Editing a minibinder against Clostridium thiamine diphosphokinase

The target is a Clostridium thiamine diphosphokinase: MNVAIISGGTPPSEKLLKSYLGKVDFIIAADKGSECLYNYNIVPDVLLGDFDSINRGVLNNVKAQVKEILQFPPEKDYTDTEIAINEAIKRGAREIYLFGALGSRMDHALGNIGLLLTSKKKGVVLKIIDDNNKIYLGENNMTLYGELGENISFHALSDIVKNFNIKGAKYNLEGYNMNLLDPRAICNEFMDTPIEISFDEGELLVLHSID

The starting binder has 64 residues: MSDLMTDEDWAAYRGLSRRQQREFFILLGIYVGWARARGFREAYSRASLRRQIKRVLEMLARAQ

Backbone model:
């Protein structure tokens, strides 16, 4: 089951979100993330949160349309995003598209990138998406697709990524051992072919970006 | 978390390109995500984060 989660950070554009809806089976709106869905005339399957940051008028209209509402007190150990991911997993999510999880705030980025790893431990593929970025964990022997000139970066999300190889990119690699926060940040670019990656060990973060 | 950045850190950040400013937050998120996933509480203490902020700003500035 493929789940879209819209959290309360920078909302996805209508065009971006609708480009994913064709492959999404279930939509969870977290708190303020419901506002953009309301503006796009999209009814989520679940609305969840403490509802302390959402516009009161929007909340009332969304509540009238949504079949399932999960309201909880503001005092909790987990963010609304974490709760939404756990709820998706409970409902049988195998892949989650997470929108509204990045922004200009350090707090949003710092809180949400680690969710890639925690979701993987539960057997769930998480992708963090906004209009300029797509972030996910790479797998060994993976083919990556992007437009000519699209930026792509690779980062270790573990102590080390061993024997990292890149083929078909602007800058290819053979047998590179990449450390956490490697000072030679791998900033790469799609050519007119897909990129093929491989590695023997570690967790690899893949970042697609457009300026 | 912005309270971890000094005026000097903000000045360095503003000197980065828009792409590098975005990468700054991603790189810190990678560090925190890695540390939290491993249970390394001291690795994402305020002191450790301040050190990583300076390291990442220096790394991005050299890449220009």
């Amino acid at each position: 089951m493929n789940v879209a989660i819209i959290s309360g950070g920078t909302p996805p554009s209508e065009k971006l979100l609708k480009s994913y809806l064709g492959k999404v089976d279930f939509i969870i709106a977290a708190d303020k993330g419901s506002e953009c869905l309301y503006n796009y005339n999209i009814v989520p399957d679940v609305l969840l949160g403490d509802f302390d940051s959402i516009n009161r008028g929007v909340l009332n209209n969304v509540k009238a349309q949504v079949k399932e509402i999960l309201q909880f007190p503001p005092e909790k150990d987990y963010t609304d995003t974490e709760i939404a991911i756990n709820e998706a997993i409970k409902r049988g999510a195998r892949e989650i598209y997470l929108f509204g999880a990045l922004g200009s705030r350090m707090d949003h980025a710092l809180g949400n990138i680690g969710l890639l790893l925690t979701s993987k431990k539960k057997g769930v593929v998480l992708k963090i998406i906004d209009d300029n970025n797509k972030i996910y964990l790479g797998e060994n022997n993976m083919t990556l697709y992007g437009e000519l000139g699209e930026n792509i970066s690779f980062h270790a999300l573990s102590d080390i990524v061993k024997n990292f190889n890149i083929k078909g990119a602007k800058y290819n690699l053979e047998g590179y051992n990449m450390n956490l926060l490697d000072p030679r940040a791998i900033c790469n670019e799609f050519m007119d072919t897909p990129i093929e990656i491989s590695f023997d060990e570690g967790e690899l973060l893949v970042l697609h970006s457009i300026d | 978390m912005s309270d971890l950045m000094t005026d000097e850190d903000w000045a360095a950040y503003r000197g980065l390109s828009r792409r590098q400013q975005r990468e700054f937050f991603i790189l810190l998120g990678i560090y925190v995500g890695w540390a939290r996933a491993r249970g390394f509480r001291e690795a994402y203490s305020r002191a450790s984060l301040r050190r990583q902020i300076k390291r990442v700003l220096e790394m991005l500035a050299r890449a220009q």

The site combines a largely hydrophobic helical stretch (M106, L110, I113, L117), strands of mixed character (I135, S153, H155, L205, L207) and loops carrying D159, L181, P183, I186 and D211. The binder meets it mainly through its second helix. Throughout, residues numbered above 100 are the target's, and the rest are the binder's. All structures and outcomes are computed, and none has been tested by experiment.

Each design edits the current lead, initially the starting binder. The first is F24E+I30L+Y31F+A37G. F24 has no stable contact, I30 rests on H155, L157 and L205, Y31 meets L181, and A37 touches L117 and K121. The design ranks far worse and cannot be placed reliably. Glycine may loosen the helix, though any of the edits could contribute.

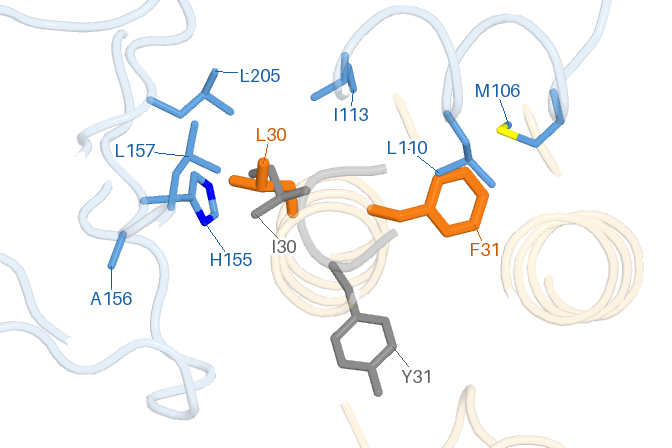
I30L and Y31F near target H155, L157 and L205, with old side chains gray, new ones orange and target residues blue. Each close-up shows one of several predicted models, with close polar atoms joined by dashes; a bond that most other predictions lack is treated as absent in the text.

E23M+F25P+I30V changes a glutamate grazing S153, a ring lying on M106, and I30 again. Predicted affinity decreases, and the binding position becomes uncertain. Proline is a natural suspect because it breaks helical hydrogen bonding, but it is not tested alone.

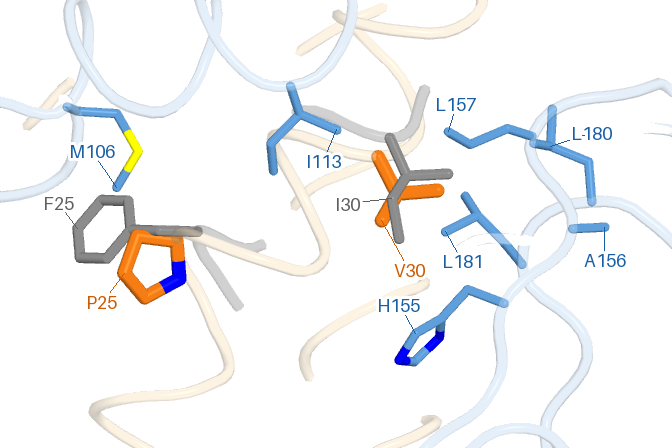
I30V and F25P near target M106, H155 and L157.

L27Q replaces a leucine that sits against H155 and L181. It underperforms in silico, with no dependable placement. The position probably needs a nonpolar side chain, since burying an amide without hydrogen-bond partners is costly.

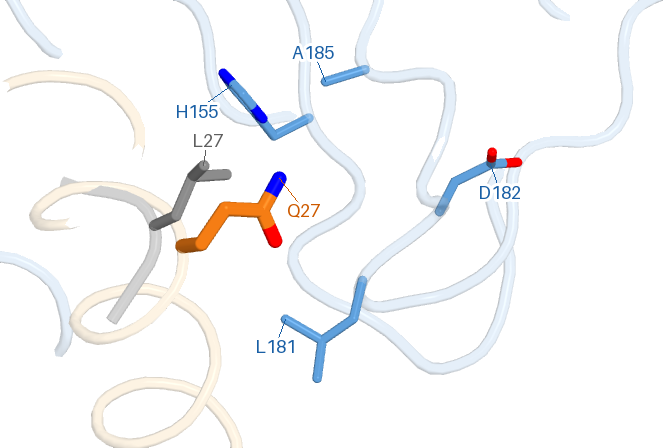
L27Q near target H155 and L181.

In M1F+F25Q+I53G+R55L, the old M1 touches M106 and L110, F25 touches M106, R55 leans on L181, and I53 has no lasting contact. The result ranks lower and has no trustworthy bound structure. Lost hydrophobic surface or a glycine in the third helix could be responsible.

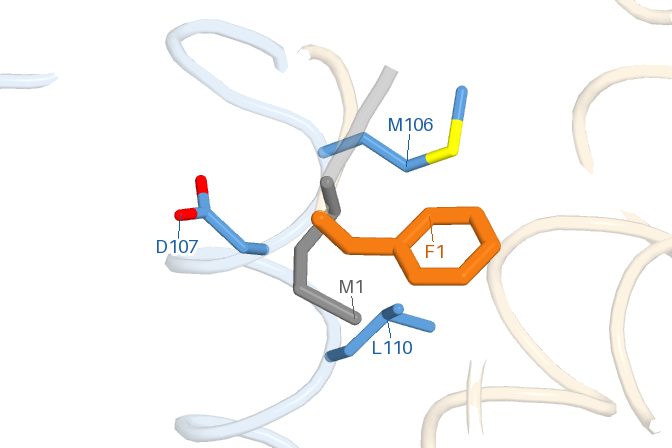
M1F near target M106, D107 and L110.

I26M+L27M edits neighbors, the first resting on L207 and the second on H155 and L181. Predicted affinity increases sharply, making this the current lead. M26 reaches I135 as well as L207, while M27 keeps the leucine's partners. R19 gains a salt bridge to E189, and R22 a hydrogen bond to S209. Flexible methionines may fit the strands better, though the credit belongs to the pair.

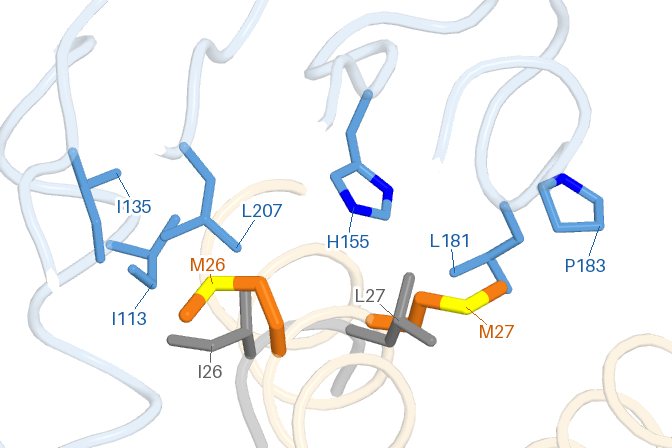
I26M and L27M near target I135, H155, L181 and L207.

R19F+F25L+Y31D+L60S replaces an arginine bonded to N151, C187 and E189, the rings on M106 and L181, and a leucine brushing P183 and I186. It ranks far lower, and its placement is unreliable. Removing the arginine's polar bonds and putting a charge beside L181 are both plausible costs.

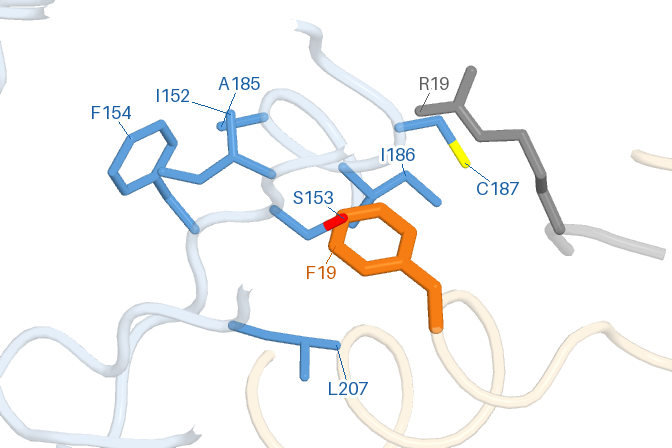
R19F, laid onto the earlier design's pose, near target S153, I186 and C187.

M26L swaps the methionine on I135 and L207 for a branched side chain. The ranking is essentially unchanged, so M26 stays. Leucine contacts I113, L205 and L207, suggesting that this hydrophobic patch can be filled in more than one way.

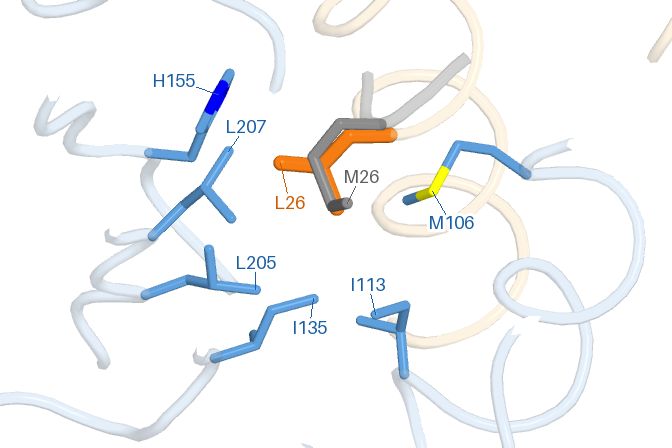
M26L near target I113, I135, L205 and L207.

G33A adds a methyl group where glycine skims L110, G111, I113 and G114. It outperforms the current lead in silico and takes its place. A33 and M26 both gain contact with I113, although some nearby contacts lapse. Alanine probably fills a small gap and steadies the helix.

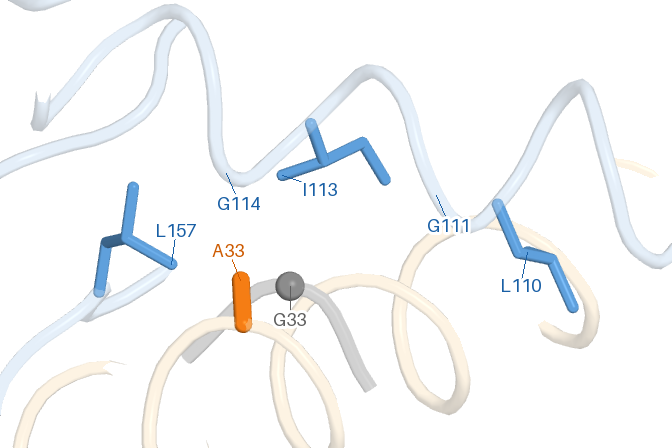
G33A near target L110, I113 and G114.

Next comes R22N+M26F+R36Q+L60S. R22 bonds to S209 and D211, M26 nestles among I113, I135 and L207, R36 has no regular partner, and L60 grazes I186. Predicted affinity decreases steeply. N22 hydrogen-bonds to N133 and F26 still occupies the patch, but the salt bridges to D211 and E189 disappear, which may explain part of the loss.

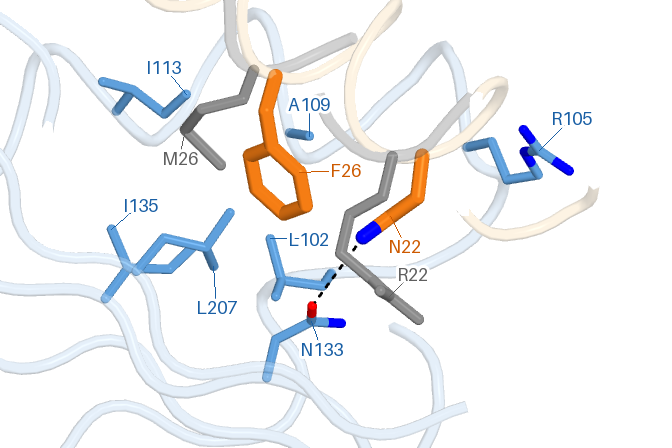
M26F and R22N near target I113, N133, I135 and L207.

E23N+Y31M+Q52E alters a glutamate now hydrogen-bonded to S153 and H155, the tyrosine on L181, and a glutamine just reaching L181. The design ranks far worse, with no convincing bound arrangement. Asparagine may be too short for those bonds, and the other edits may cover L181 poorly.

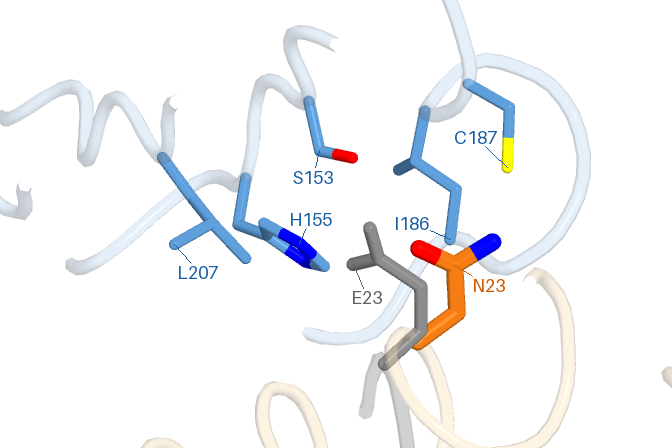
E23N near target S153, H155 and I186.

R19Q+E23H+F25V+M59K changes that same glutamate, along with R19 (bonded to N151 and E189), F25 (on M106) and M59 (on P183). It ranks higher and becomes the current lead. H23 keeps both hydrogen bonds, Q19 touches C187, V25 stays on M106, and K59 spans L181 and P183. The E189 salt bridge thus appears dispensable, but no single edit can claim the gain.

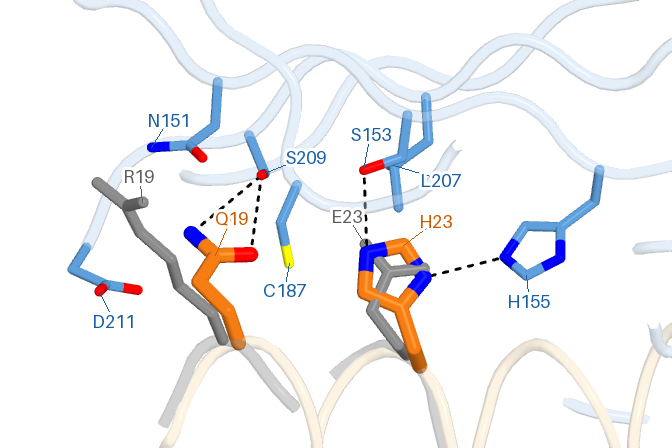
E23H and R19Q near target N151, S153, H155 and C187.

A37L enlarges an alanine that now only brushes L117. It underperforms badly in silico. Leucine does reach L117, but H23 loses its hydrogen bond to H155, and M27 leaves P183. The added bulk may lever the helix out of position.

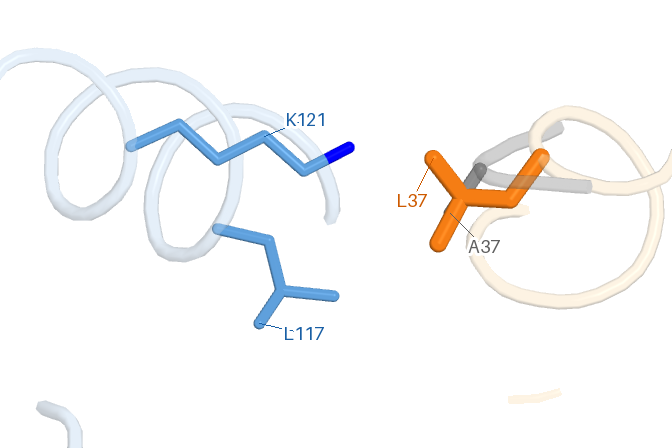
A37L near target L117 and K121.

V32I+Y44L+R55I edits two residues without persistent contacts and an arginine that now just grazes L181. Predicted affinity increases, and all three edits carry forward. I32 reaches L110, K59 hydrogen-bonds to the backbone of L181, and L44 and I55 have no regular target partner. Better coverage of L110 is one possible reason.

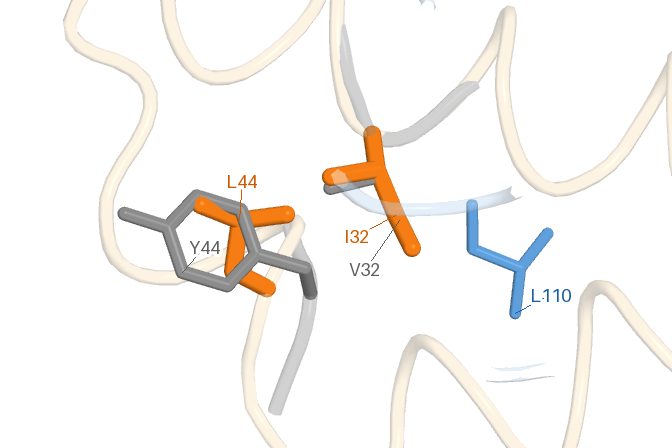
V32I and Y44L, with target L110.

In Y31F+A33T+R38K+K59G, the old Y31 and K59 both engage L181, A33 meets I113, and R38 pairs with D159. This design ranks much lower. F31 and K38 preserve their contacts, while T33 shifts to L157 and G59 loses touch with the target. Crowding at 33 or a loosened third helix could be to blame.

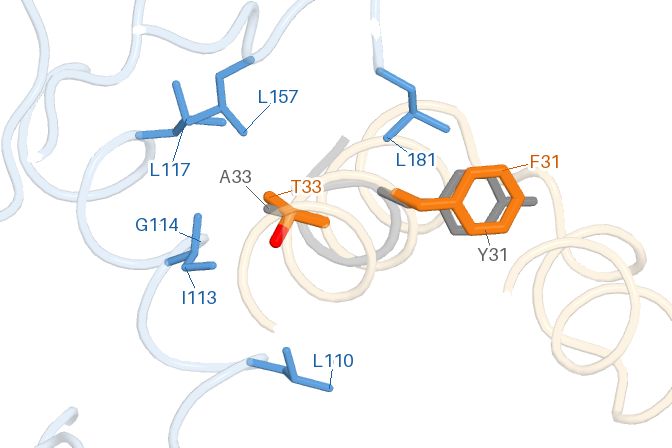
A33T and Y31F near target I113, L157 and L181.

I30A+A63M trims the isoleucine on H155, L157 and L205 and lengthens an alanine with no stable contact. Predicted affinity holds about level, and the current lead stays. A30 only skims the surface, while M63 settles on P183 and I186, so loss and gain may cancel.

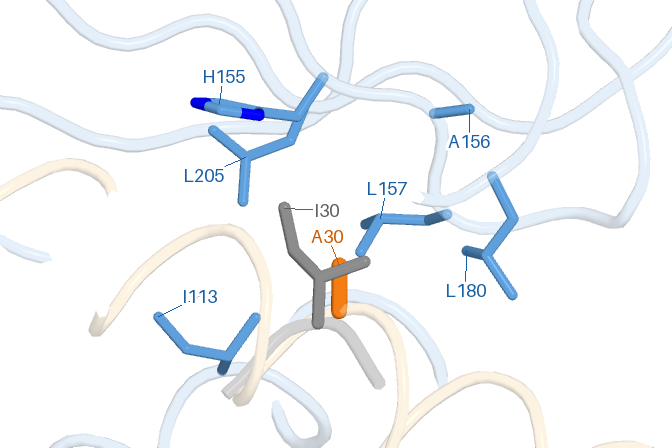
I30A near target H155, L157 and L205.

Q20L+I30A+Q52V+A63M repeats that pair and replaces two glutamines: Q20, with no consistent partner, and Q52, at the edge of L181. It ranks better and becomes the current lead. A30 and M63 behave as before, V52 rests on L181, and L20 lightly touches I186 and C187. Since the pair alone is neutral, the gain likely depends on one or both glutamine replacements, which put nonpolar groups beside hydrophobic loop residues.

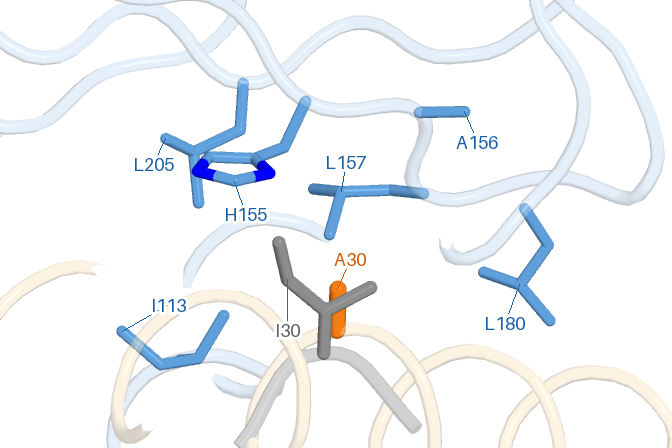
I30A near target H155, L157, L180 and L205.

That design is the best overall, ranking far higher than the start with a confidently predicted interface: MSDLMTDEDWAAYRGLSRQLQRHFVMMLGAYIAWARARGFREALSRASLRRVIKIVLEKLARMQ

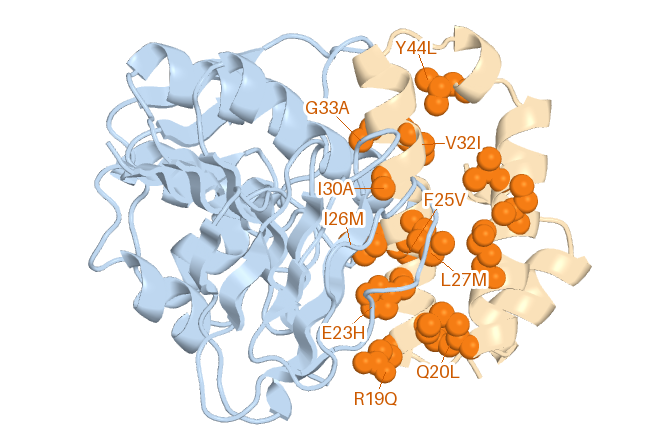
The final complex, with the target pale blue, the binder pale orange and side chains that differ from the start as orange spheres.

The predictions favor a helix with a hydrophobic center. Methionine or leucine suits binder position 26, facing I113 and L207, and methionine serves at 27, against H155 and L181. Alanine fits at 33, beside I113. Y31, V52, K59 and M63 together cover L181, P183 and I186, while W10, Y13, F24, V25 and L28 cover M106 and L110.

Around that center, the favored designs keep matched polar groups: a hydrogen-bonding residue at 23 for S153 and H155, R22 for D211, and W34 and R38 for D159, though none is tested alone. The predictions argue most directly against polar glutamine at 27 and bulky leucine at 37. Proline or glycine placed in the contacting helices also looks unfavorable, although that evidence comes only from combined edits.